A minibinder against an ImmA/IrrE family metallo-endopeptidase

The surface this binder covers is a patch of β-strands and adjoining loops on an ImmA/IrrE family metallo-endopeptidase from Weissella muntiaci. It is hydrophobic in the middle, with charged residues around the rim. Every structure and binding outcome described here comes from a model, and none has been measured.

The target sequence is: MNLSYFQQEMYSQLSTIASRNGIEIIVVDRKDDEPDLAIAGDNIIFLNKNYVTSFSIVFRLAHELAHLLYGDLEDQKAYAFSPLSEKYEERRAHYGASKIIASIMYFDVPMYSRNYINFMGEFGLPSAFEDIVHEAIESV

The 77-residue binder starts as: SEIIEALERLKDNVKTQPDEISEQFQKAIQQNPEGFDSLAMAYIKFKRAIKAKKYDDAKAAVKAGIKTLKELEAANS

A model of the two together, with the target as the first chain:
Amino acid sequence: MNLSYFQQEMYSQLSTIASRNGIEIIVVDRKDDEPDLAIAGDNIIFLNKNYVTSFSIVFRLAHELAHLLYGDLEDQKAYAFSPLSEKYEERRAHYGASKIIASIMYFDVPMYSRNYINFMGEFGLPSAFEDIVHEAIESV
Amino acid sequence: SEIIEALERLKDNVKTQPDEISEQFQKAIQQNPEGFDSLAMAYIKFKRAIKAKKYDDAKAAVKAGIKTLKELEAANS
Repeated sequence: MNLSYFQQEMYSQLSTIASRNGIEIIVVDRKDDEPDLAIAGDNIIFLNKNYVTSFSIVFRLAHELAHLLYGDLEDQKAYAFSPLSEKYEERRAHYGASKIIASIMYFDVPMYSRNYINFMGEFGLPSAFEDIVHEAIESV
Repeated sequence: SEIIEALERLKDNVKTQPDEISEQFQKAIQQNPEGFDSLAMAYIKFKRAIKAKKYDDAKAAVKAGIKTLKELEAANS
């Protein structure tokens, strides 16, 4: 898997956030239709490097992190990466992931220099994410 | 295999060397994609048992991981 310098740096910063919160990231080599998993009560993310999707691996990691960072800690639930789900937990994770990434990407960047279309293009986000991304970029 | 040998040595030290066991489990999961379901479950049970200080359960989880690894080696030989 080849990432740009920008995405490598983002991945590294997300990994640091995970480590600081006691979250393990285990990169696995599963079938290309097996989504990433976040195991809530055990603070584990299984990130499938072979998963075929338009979403950047960076956004997928941020999404699973958002489940563990912003979810109910007493929930022993396993979360599969489900980007088109309308369920509350997935929408919360979409917003949380966008917010985490935006806070890194737009650190000390004035609002007029922030571009949600470039953000969405960088991470492979479909048009359905536009409102969530716009809100996340403005909140950081 | 090196992972099986390491886990065989470490299974009796679940209280004192849990981090070393975790490292070997992660390698086992990463190197054996065909065994993901069994190995990931064994690792999760190990972590839960360590957190609960149920060391007999933790050792049982290590043994389950070893068994899975041996079965995968036999299937691939």

On the target, the strands supply I26, V28, L37, I39, I44 and F46, along with the acidic E24, while the loops add D29, R30 and D42. The binder meets them with its second and third helices and the loop between. Each round makes one edit to the template, meaning the best design so far.

In round 1, with F36L, the predicted association of the binder with the target deteriorates sharply. Binder F36, on helix 3, lies against target V28, R30, L37 and F46, and with leucine there the model cannot place the binder reliably. Leucine is still hydrophobic, so the likely problem is that it lacks the reach and flat face of the ring.

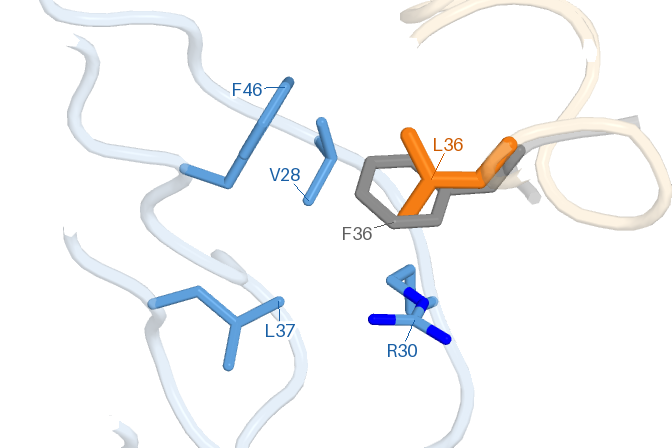
F36L, with the old side chain in gray, the new one in orange, and target V28, R30, L37 and F46 in blue. Here and below, any dashes link polar atoms that lie close in one sampled model; only those that persist from model to model count as bonds in the text.

Round 2 tries R48F, and this variant may well bind much less tightly than the template, by the model's estimate. Binder R48, on helix 3, rests against target D42 and forms a salt bridge with it. The variant has no dependable docked position, plausibly because phenylalanine offers a carboxylate neither charge nor a hydrogen bond.

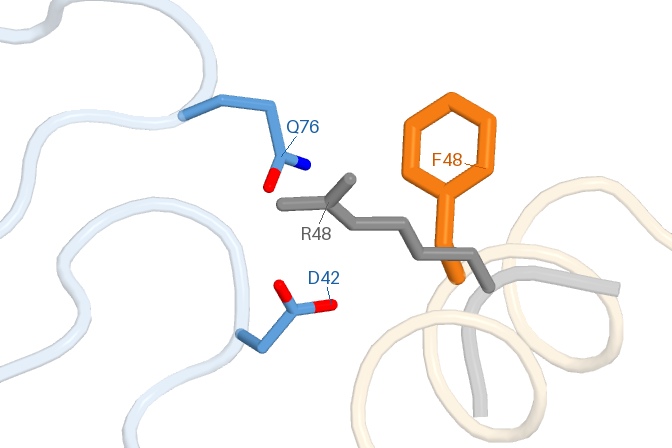
R48F beside target D42 and Q76.

In round 3, I29M makes predicted binding weaker. Binder I29, on helix 2, packs against target F46. Methionine keeps that contact and also reaches target I26, but binder F36 loses target L37 and binder I44 loses target I39. The longer side chain may shift how helix 3 sits, so that a local gain costs packing elsewhere.

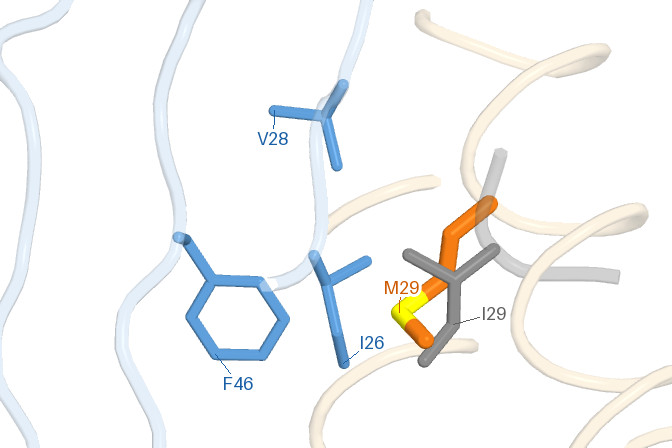
I29M with target I26, V28 and F46.

With I44L in round 4, the modelled association seems to hold. On helix 3, the binder's isoleucine touches target I39, whereas the leucine leans on target D42. Similar aliphatic side chains appear about equally acceptable here, and the template keeps isoleucine.

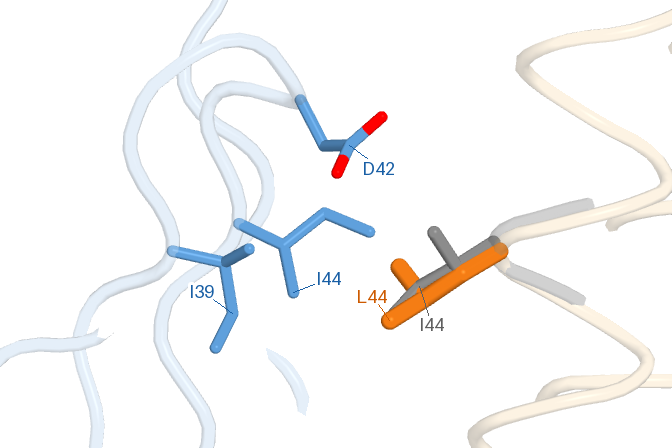
The binder's I44L edit among target I39, D42 and I44.

Round 5 brings P33G, which is predicted to bind more tightly than the template. Binder P33, in the loop between the two helices, packs against target D29, while glycine only grazes target D29 and R30. Meanwhile binder I29 gains a contact with target I26, and it does so without the losses seen with methionine. My reading is that a more flexible loop lets the helices settle better, though the contacts do not prove it. G33 goes into the template.

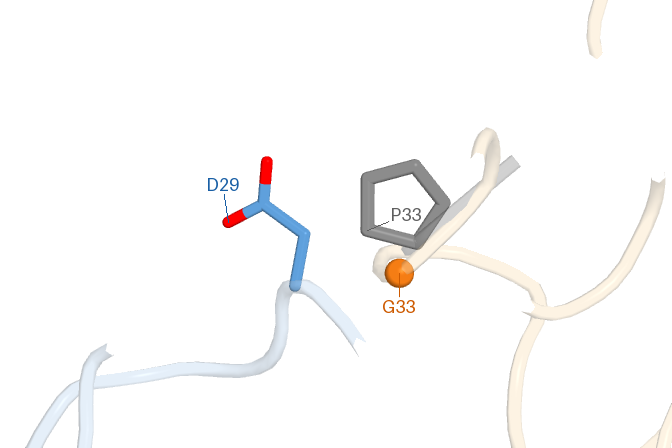
P33G next to target D29.

In round 6, K15E makes predicted binding essentially no different. Binder position 15 is in a loop, and neither lysine nor glutamate keeps up any contact with the target. A charge reversal away from the interface evidently matters little, and K15 stays.

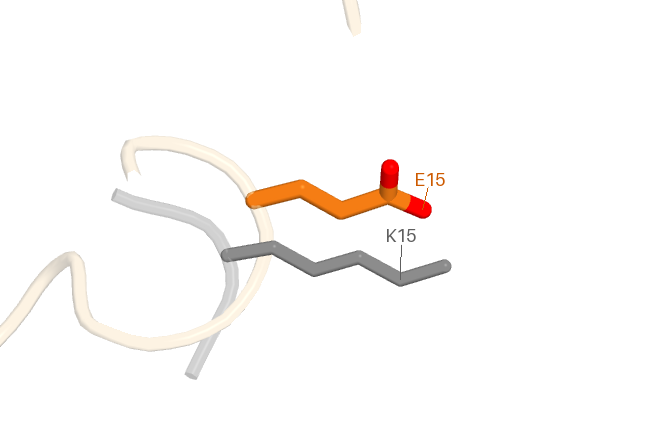
K15E, with no target residue near enough to be drawn.

With I29N in round 7, the computed association deteriorates badly. In the current template, binder I29 lies against both target I26 and F46; with asparagine, no trustworthy complex emerges. A polar amide is probably costly to bury against these hydrophobic side chains. Taken with the methionine result, this suggests the position needs both nonpolar character and a suitable shape.

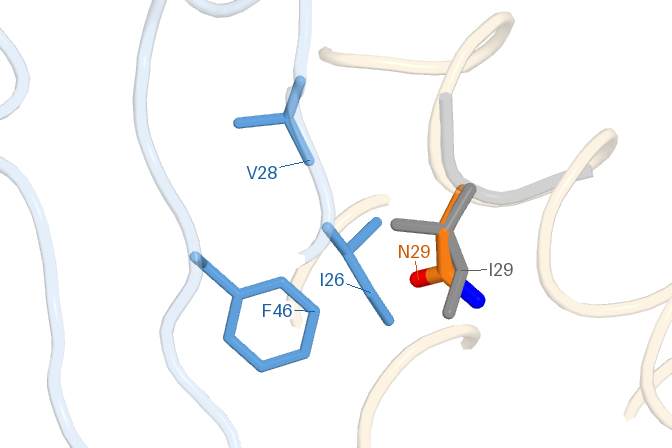
I29N facing target I26, V28 and F46.

The A40G variant of round 8 is expected to bind less tightly than the template. The methyl group of binder A40, on helix 3, packs against target F46, and glycine makes no lasting contact. Even this small piece of packing seems useful, although glycine may also loosen the helix.

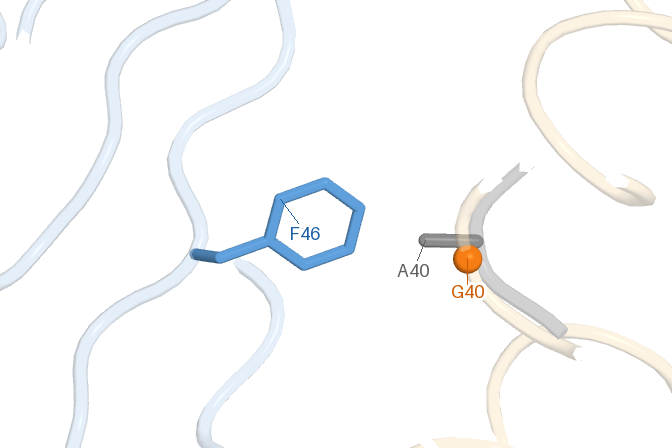
A40G opposite target F46.

In round 9, F36V makes predicted binding far weaker. The binder's ring spans target V28, R30, L37 and F46, and with valine its placement becomes uncertain. Valine is shorter than leucine and less comfortable in a helix, but the explanation that covers both is that neither fills the space the ring occupies.

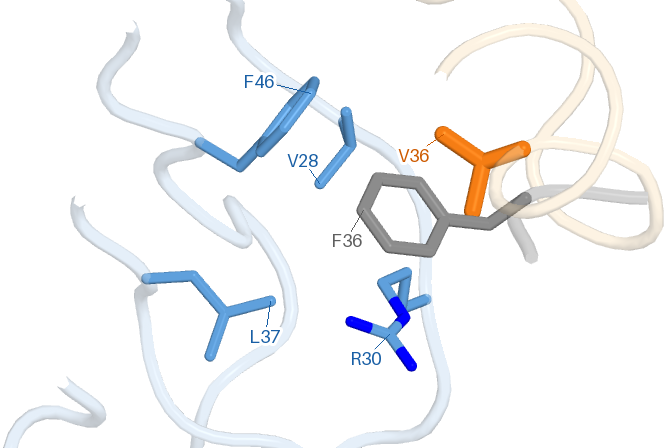
F36V amid target V28, R30, L37 and F46.

With Q26L in round 10, the predicted association deteriorates. Binder Q26, on helix 2, hydrogen-bonds to target E24 and packs against target I26. Leucine keeps the packing but cannot make the bond. Binder I29 also comes away from target I26 and F46, and binder Y43 from target I26, so the polar link may help hold the neighbouring hydrophobic contacts in register.

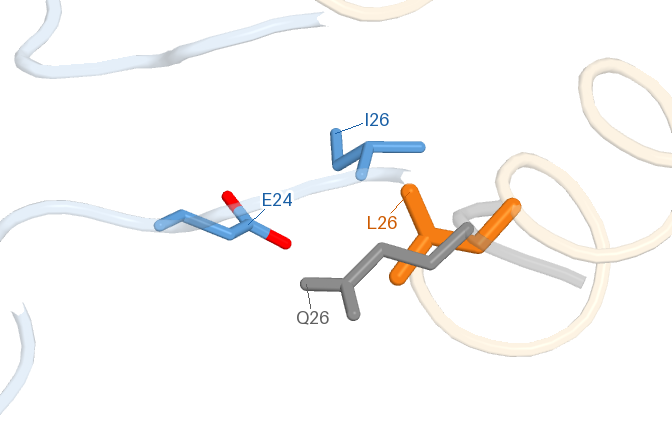
Q26L alongside target E24 and I26.

Round 11 tries K47P, which the model expects to bind much less tightly than the template. Binder K47, on helix 3, forms a salt bridge with target E24 and lies against target I44. The proline variant finds no convincing binding mode. Proline removes the charge and is also likely to distort the helix, and this edit cannot separate the two effects.

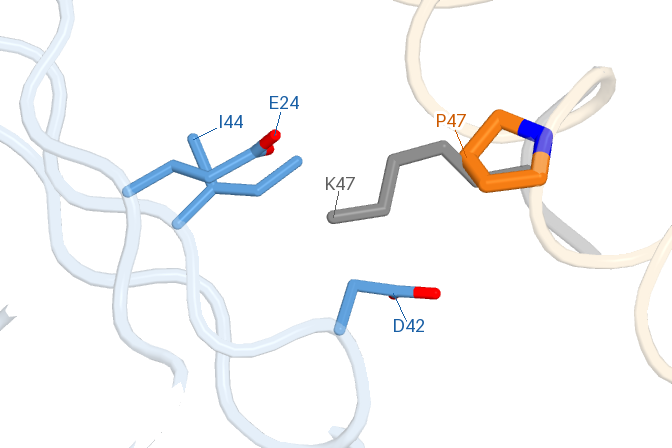
K47P laid onto the earlier design's pose, with target E24, D42 and I44.

In round 12, R48F, now on the template carrying G33, makes predicted binding far weaker. Binder R48 still pairs with target D42 in this template, and without it the model again cannot settle on a complex. The altered loop does not appear to make up for the missing salt bridge.

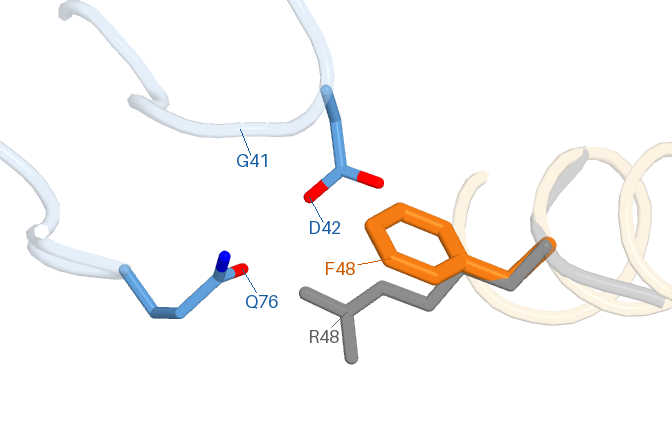
R48F laid onto the earlier design's pose, with target G41, D42 and Q76.

With I44Y in round 13, the modelled association deteriorates steeply. Here the binder's I44 only brushes the target's I39, D42 and I44, yet tyrosine leaves the docking unreliable. Losing such light contacts hardly explains that. Since leucine is tolerated, I suspect the aromatic ring is too bulky for the gap.

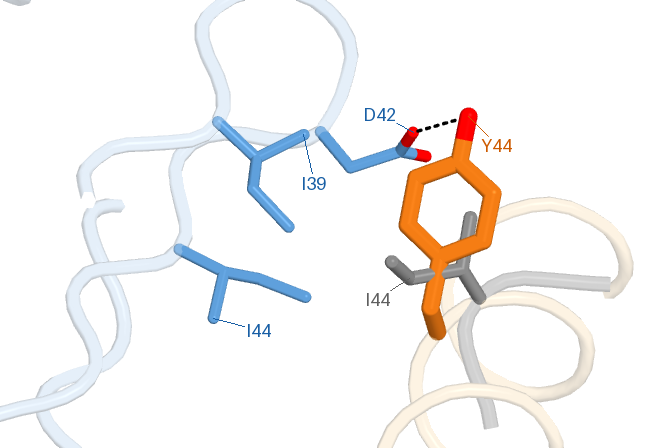
The binder's I44Y edit among target I39, D42 and I44.

Round 14 applies F36L to the G33 template, and the variant is predicted to bind far less tightly. The ring's packing against target V28, R30, L37 and F46 once more gives way to a complex the model cannot define. The need for a large side chain here seems to persist with either loop.

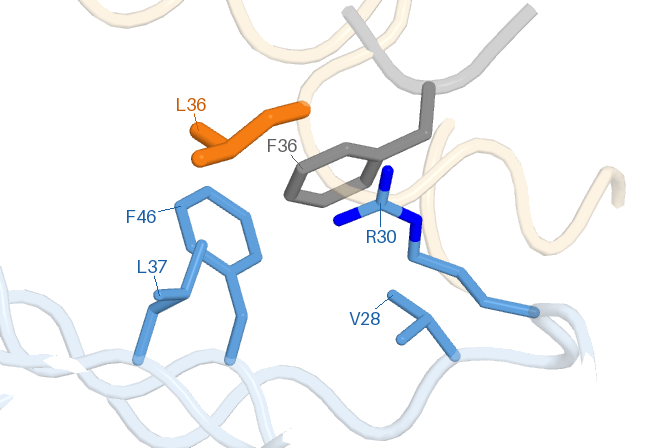
F36L with target V28, R30, L37 and F46.

In round 15, K47E makes computed binding much weaker. Binder K47 pairs with target E24 and packs on target I44, while the glutamate variant has no reliable position on the target. Glutamate suits a helix, so charge is the likelier cause: it replaces a salt bridge with an acid close to target E24 and D42. The same swap has little effect at binder position 15, which makes no steady contact.

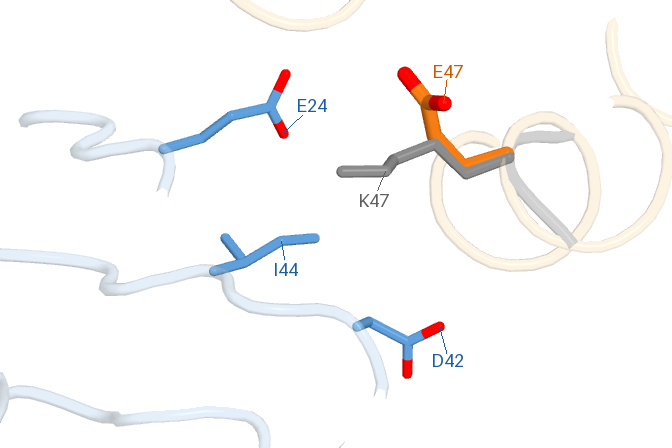
K47E laid onto the earlier design's pose, with target E24, D42 and I44.

With Q26R in round 16, the predicted association improves. The binder's glutamine hydrogen-bonds to target E24; arginine makes that a salt bridge and still packs against target I26. Leucine supplies only the packing, so the position seems to reward a side chain with both a nonpolar stem and a tip that complements the acid. R26 joins the template.

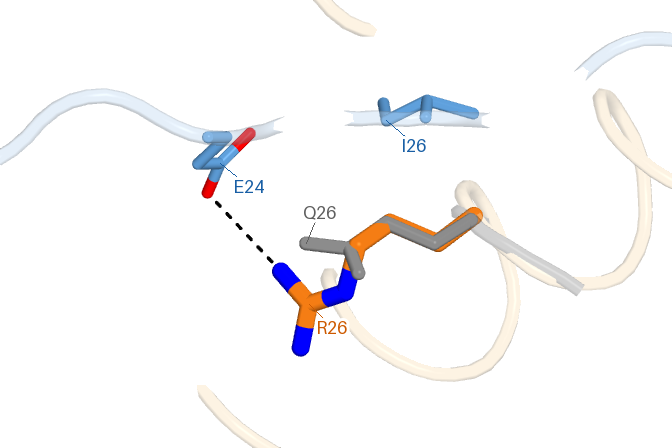
Q26R alongside target E24 and I26.

The best design overall carries P33G and Q26R. It is predicted to bind far better than the starting design, and its interface is modelled with confidence.

Its sequence is: SEIIEALERLKDNVKTQPDEISEQFRKAIQQNGEGFDSLAMAYIKFKRAIKAKKYDDAKAAVKAGIKTLKELEAANS

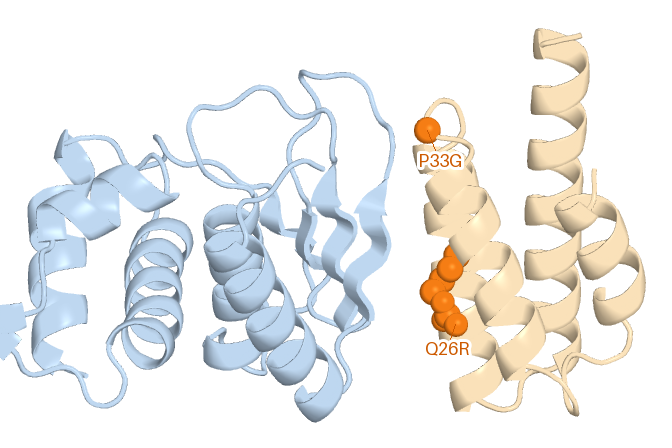
The final complex, with the target in pale blue, the binder in pale orange, and the side chains that differ from the start as orange spheres.

What the predictions favor on this target is closely fitted hydrophobic packing with complementary charges around it. In the middle, the binder wants phenylalanine at 36 across target V28, R30, L37 and F46, isoleucine at 29 against target I26 and F46, and alanine at 40 against target F46. Binder position 44 accepts isoleucine or leucine, and glycine is preferred to proline at 33 in the loop.

At the rim, the predictions favor positive side chains facing the target's acids: binder R26 and K47 at target E24, and binder R48 at target D42. The model also keeps binder Y43 hydrogen-bonded to target E24 and packed on target I26 and I44, binder D37 paired with target R30, and binder Q30 against target I26, though no edit tests these. The changes to avoid in the binder are a smaller aliphatic residue at 36, methionine or a polar amide at 29, glycine at 40, a bulky ring at 44, and any replacement at 26, 47 or 48 that leaves the neighbouring target acid without that partner.